Scientist: The target is the KH-like domain of the GTPase Der from Rhodopirellula baltica.

Target sequence: SRVSTGELNRILRAAIEQHPPAMYQGRRPKIFYATQVSTEPPTVVVMCSDPKALTHDYQRYLIGWMRDHLPFGEVPIKLYMQQRS

Starting minibinder sequence: DPQLENNLNVVYNMIILWQGVLADEIREYRDNMAARDWKEARIAYNDILKSIRFLKKLSKLYKTIYNAIKSGDPGDAAQARSDFADIMFN

In silico complex, binder last:
């Protein structure tokens, strides 16, 4: 399945508002936006200020939120955290 | 090639969204300069430079993918997929 970039970002923005990422080394990481790069399996790249600041636990939260609110169904979702470089 | 078409659309949307990020960073720079907060203004200025550099990379990637689609050459397609992966996964 594929979702629009607008829908993906609206859903992920809601997830962040519900449960913001924790401070990391005195800094709050920024999440700029997300994009779906593949469909089988659904693969989402999240552009952020510091991928190391977005813990595995937080990524698991985002994956659960996406599974609950997007039409990816029961299949595994691949999530990549990337910085601008 | 459906994968290249998908990749082109992804890069296009990234350019549009990152132009918004750049606009926000410029506004932040202007606000901090007006407030005479030189430390925060310098941080915002460096963020602007990073965003401009990244937009240049995305523009180049867009052209690479576009040209690979038009040429139909397998070598061009392989290069376009490699360049896309470098930005998205590395």

Colleague: All the structures and effects we discuss come from calculation, not from experiment.

Scientist: What does changing the binder's methionine 14 to tyrosine, in helix 1, do?

Colleague: It is strongly disfavored by the calculation, so the starting sequence remains the working design. Met14 rests against the target's Tyr33 and Met47, whereas the tyrosine variant has no reliable predicted placement. A rigid ring may not fit where the flexible methionine does.

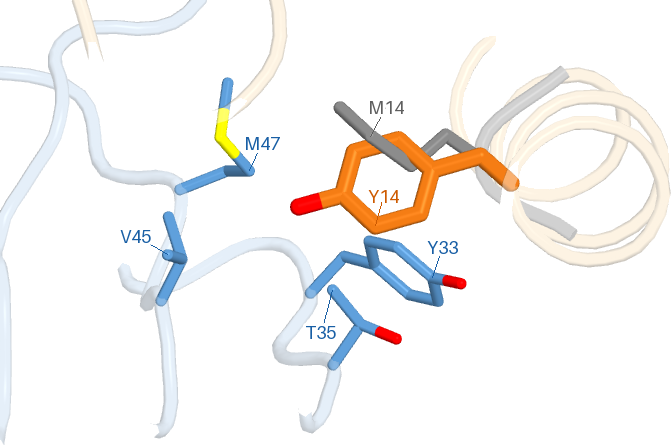
Methionine 14 to tyrosine, with the old side chain gray, the new one orange, and target Tyr33, Thr35, Val45 and Met47 blue. Each close-up shows one of several predicted models, with close polar atoms joined by dashes; the discussion ignores those that don't recur across predictions.

Scientist: And arginine 81 to tyrosine, in helix 3?

Colleague: Predicted affinity is higher, and the edit joins the working design. Neither side chain touches the target consistently, so the contacts don't explain the gain.

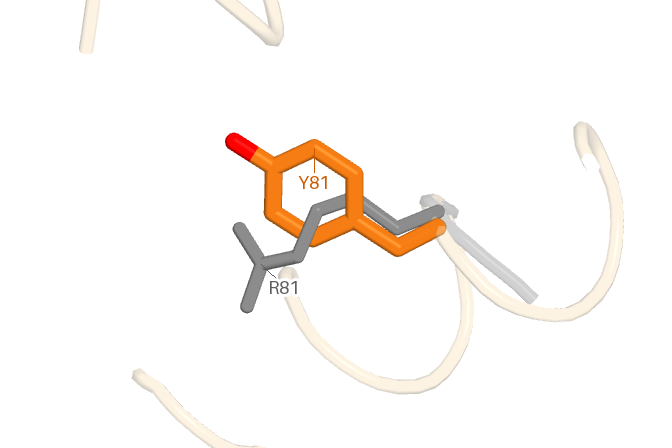
Arginine 81 to tyrosine, with no target residue close enough to draw.

Scientist: What about valine 10 to tyrosine in helix 1, together with phenylalanine 54 to tyrosine in helix 2?

Colleague: The pair is expected to hurt badly and is dropped. Val10 lies against the target's Val37, and Phe54 against its Met47 and Arg84. With both tyrosines, no dependable binding arrangement emerges. Extra bulk at 10 or a buried hydroxyl at 54 could be responsible, but this round can't separate them.

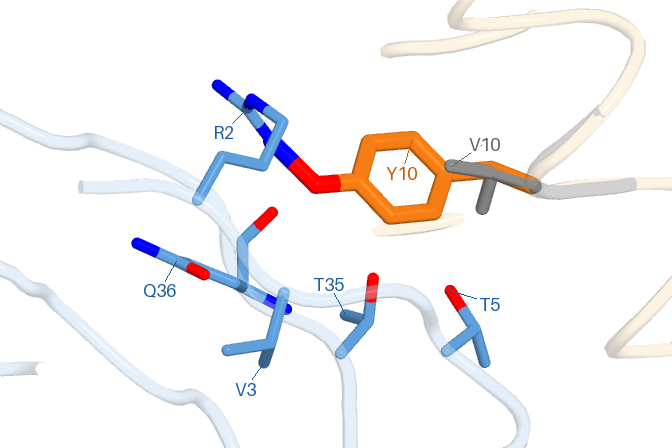
Valine 10 to tyrosine, with the old binder overlaid on the new pose near target Arg2, Val3, Thr5, Thr35 and Gln36.

Scientist: How does phenylalanine 89 to glutamate, in helix 3, fare?

Colleague: Predicted affinity is far lower, so Phe89 stays. Its ring covers the target's Val37, Val45 and Tyr80. Glutamate keeps only the Tyr80 contact, and the binder sits differently. A charged group probably suits this hydrophobic patch poorly.

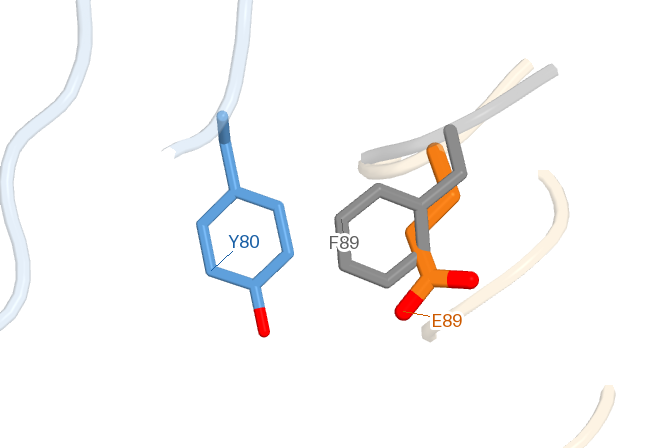
Phenylalanine 89 to glutamate, with the old binder overlaid on the new pose near target Tyr80.

Scientist: Suppose we combine valine 10 to isoleucine with methionine 88 to leucine, in helix 3?

Colleague: The calculation slightly disfavors that, and neither is kept. Position 10 still meets the target's Val37, and Leu88 settles against its Val37 and Val45, which Met88 only grazes. Binder Asn90 gains a backbone hydrogen bond to target Gln82, but binder Asn6, Met14 and Glu40 lose their links to target Arg2, Met47 and Arg27, respectively. Those losses may outweigh the closer packing.

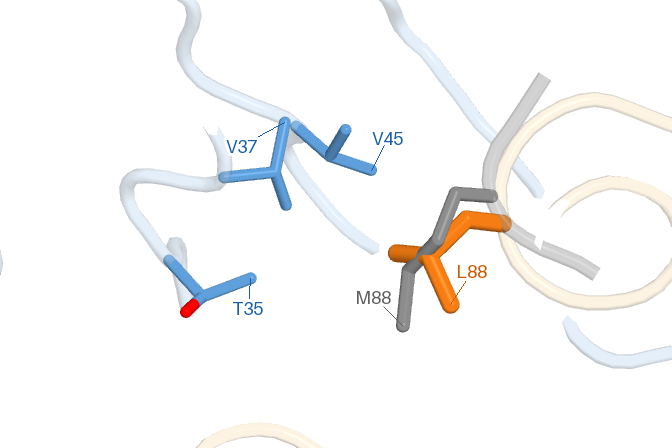
Methionine 88 to leucine, beside target Thr35, Val37 and Val45.

Scientist: What happens with asparagine 6 to isoleucine, in helix 1?

Colleague: Predicted affinity is about the same, and Asn6 stays. It hydrogen-bonds to the target's Arg2 and Val37 backbone, while isoleucine only brushes those residues. Elsewhere, binder Met88 gains a backbone hydrogen bond to target Gln82, while binder Glu40 and Phe89 lose target Arg27 and Val45. The asparagine's bonds seem dispensable.

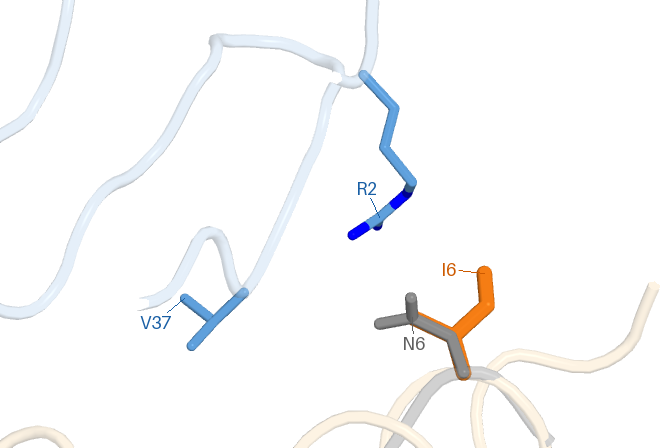
Asparagine 6 to isoleucine, beside target Arg2 and Val37.

Scientist: And serine 82 to lysine, in helix 3?

Colleague: It is expected to help slightly and is carried forward. Neither residue has a lasting contact with the target, so the reason is unclear.

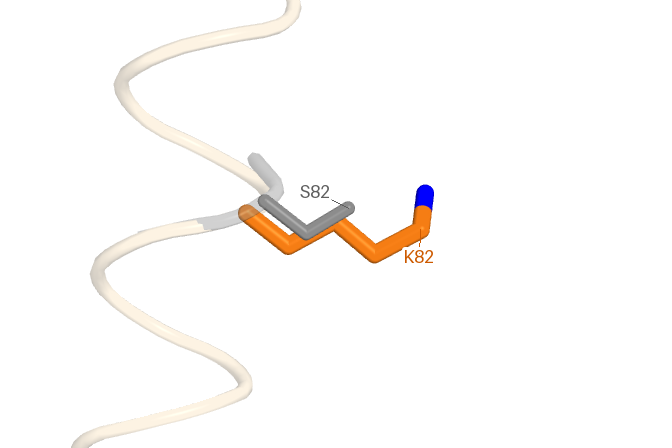
Serine 82 to lysine, with no target residue near enough to show.

Scientist: What of leucine 17 to methionine, in helix 1?

Colleague: The calculation favors it, so it enters the working design. Both side chains lean on the target's Tyr33, though binder Trp18 now loses touch with that ring. Unbranched methionine may adapt to the aromatic surface more easily.

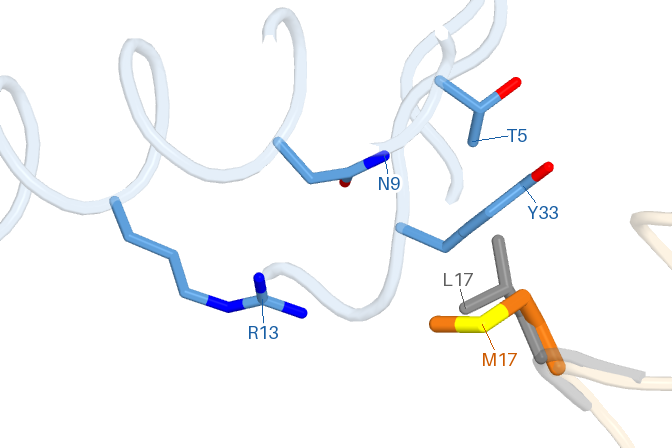
Leucine 17 to methionine, with target Thr5, Asn9, Arg13 and Tyr33.

Scientist: How about glutamine 3 to isoleucine, early in helix 1?

Colleague: The prediction hardly moves, and the edit is left out. Gln3 just skims the target's Val37 and isoleucine makes no persistent contact, so little seems to be at stake.

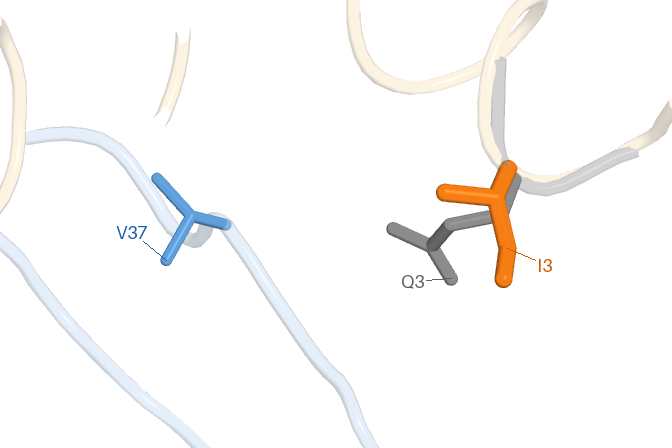
Glutamine 3 to isoleucine, near target Val37.

Scientist: What does tryptophan 18 to methionine do in that helix?

Colleague: Predicted affinity is higher, and the working design takes it. Trp18 contacts the target's Phe32, Met47 and Arg84, while Met18 contacts its Tyr33 and Arg84. Binder Val10, Met14 and Met17 also pick up target Val37, Thr35 and Thr5, respectively. Removing the bulky ring may let the helix seat more snugly.

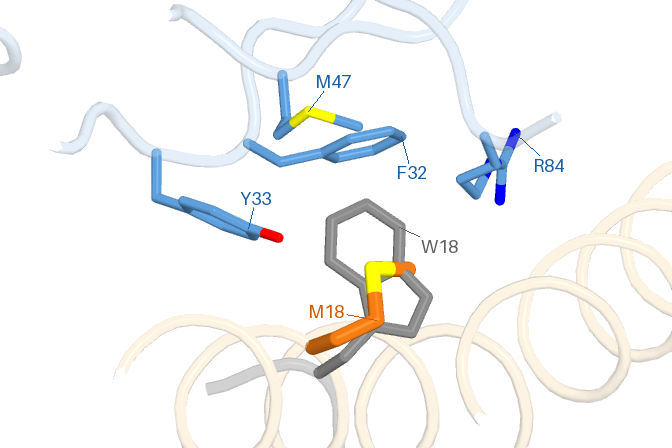
Tryptophan 18 to methionine, among target Phe32, Tyr33, Met47 and Arg84.

Scientist: And valine 10 to isoleucine on its own?

Colleague: That is expected to hurt, so Val10 remains. Isoleucine reaches the target's Thr35 as well as Val37, but binder Asn6, Met14 and Met17 lose target Arg2, Thr35 and Thr5, respectively. One extra carbon may wedge the helix outward, which would fit both earlier rounds that enlarge this residue.

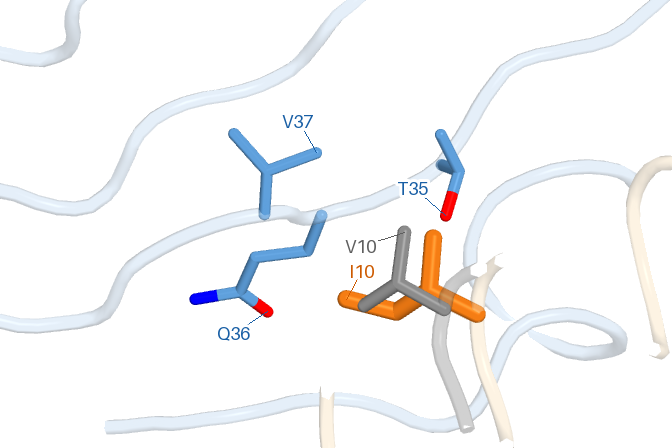
Valine 10 to isoleucine, beside target Thr35, Gln36 and Val37.

Scientist: What about glutamine 3 to arginine?

Colleague: The calculation is essentially indifferent, and Gln3 stays. Neither residue holds a contact with the target. Binder Asp47 stops packing against target Arg84, at no evident cost.

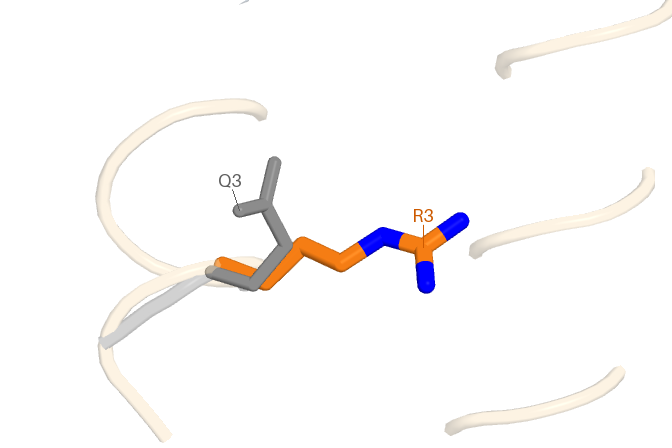
Glutamine 3 to arginine, with no target residue within drawing range.

Scientist: How does glutamate 25 to tryptophan, in helix 1, turn out?

Colleague: It is heavily disfavored by the calculation and is discarded. Glu25 forms a salt bridge with the target's Arg84, and with tryptophan the binder can't be placed with confidence. Losing the charge pair, adding a large ring, or both could explain it.

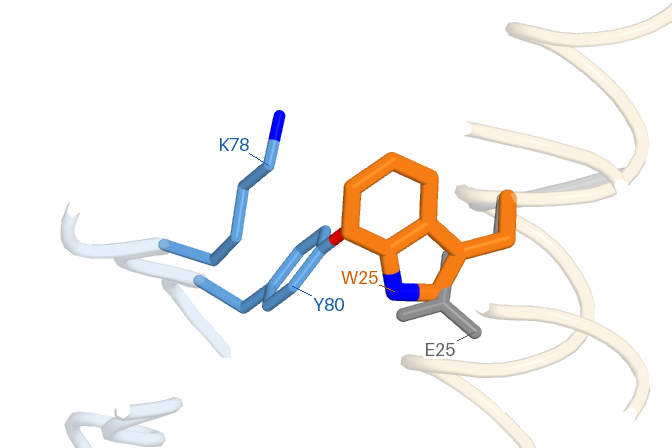
Glutamate 25 to tryptophan, with the old binder overlaid on the new pose near target Lys78 and Tyr80.

Scientist: And asparagine 6 to valine?

Colleague: Predicted affinity is roughly unchanged, so the edit isn't adopted. The hydrogen bond to target Arg2 gives way to a glancing touch, and binder Met18 and Asp47 lose packing against target Tyr33 and Arg84. As with isoleucine, that bond seems to add little, perhaps because water competes for it.

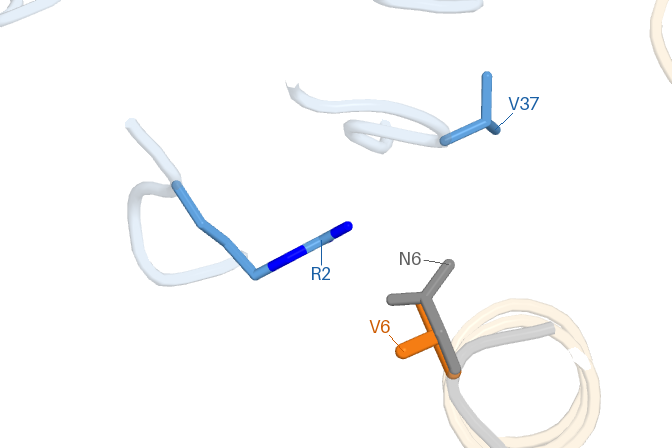
Asparagine 6 to valine, near target Arg2 and Val37.

Scientist: What comes of asparagine 9 to threonine with methionine 18 to glutamate, both in helix 1?

Colleague: Together they are expected to help, and both are kept. Position 9 has no regular target contact before or after. Glu18 preserves the packing against the target's Tyr33 and Arg84, adding a hydrogen bond to the first and a salt bridge to the second.

Binder Val10 also gains target Thr35, and binder Asn13 hydrogen-bonds to target Thr5. The target's Arg84 loses its salt bridge and packing with binder Asp47, but no longer sits near the like charge of binder Lys50. Better charge pairing is a plausible cause, though neither edit can be credited alone.

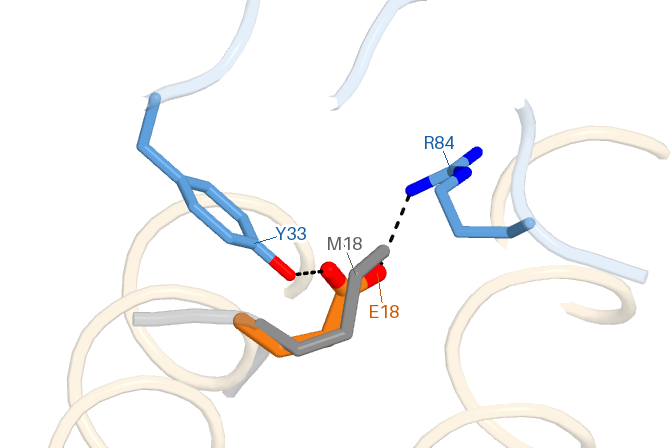
Methionine 18 to glutamate, beside target Tyr33 and Arg84.

Scientist: What about methionine 88 to phenylalanine?

Colleague: Predicted affinity is slightly lower, so Met88 stays. Phenylalanine retains the contact with target Val37 and the backbone bond to target Gln82, and adds target Val45. Binder Ile43 and Lys57 gain contacts with target Arg27 and Ser85. However, binder Asn6, Val10 and Phe89 all lose their hold on target Val37, so the ring may crowd its neighbors.

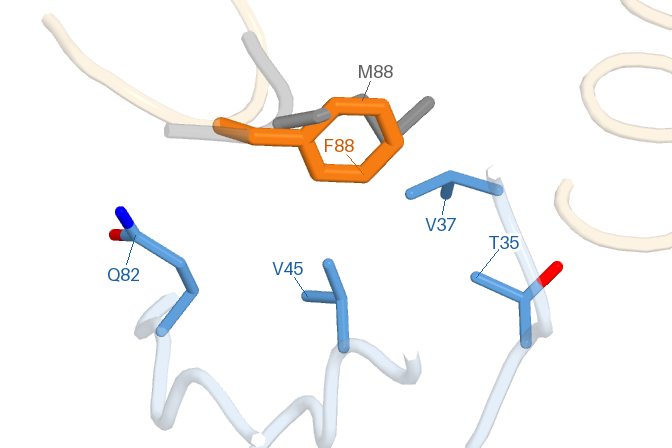
Methionine 88 to phenylalanine, with target Thr35, Val37, Val45 and Gln82.

Scientist: Which design comes out best overall?

Colleague: The one carrying Thr9, Met17, Glu18, Tyr81 and Lys82, whose predicted affinity is far higher than the starting design's.

Final sequence: DPQLENNLTVVYNMIIMEQGVLADEIREYRDNMAARDWKEARIAYNDILKSIRFLKKLSKLYKTIYNAIKSGDPGDAAQAYKDFADIMFN

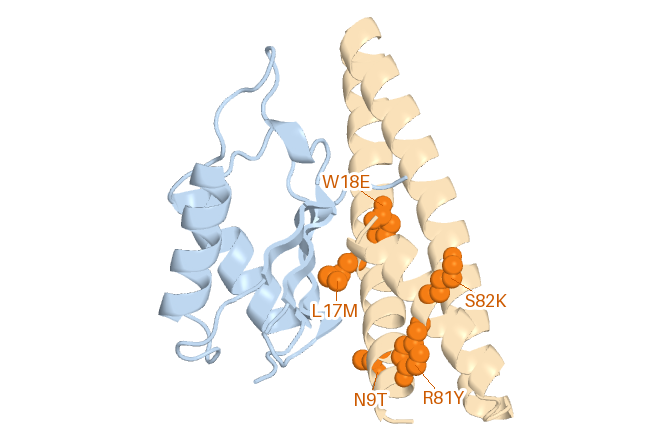
The final complex, with the target pale blue, the binder pale orange, and side chains that differ from the start as orange spheres.

Scientist: So what does this target want from a binder?

Colleague: The predictions favor well-fitted hydrophobic side chains over the target's strands. Binder Val10, Phe84, Met88 and Phe89 gather around target Val37, while binder Met14, Met17, Val21 and Phe54 cover the region of target Phe32, Tyr33 and Met47. They also favor acidic partners for target Arg84, namely binder Glu25 and probably Glu18. Binder positions 3 and 6 tolerate the edits tried, and Tyr81 and, slightly, Lys82 are favored without steady contacts.

The calculations argue against enlarging binder position 10 or placing tyrosine at 14, tryptophan at 18 or 25, or glutamate at 89, and mildly against phenylalanine at 88. A side chain that gains a contact can still lower predicted affinity when its neighbors lose theirs.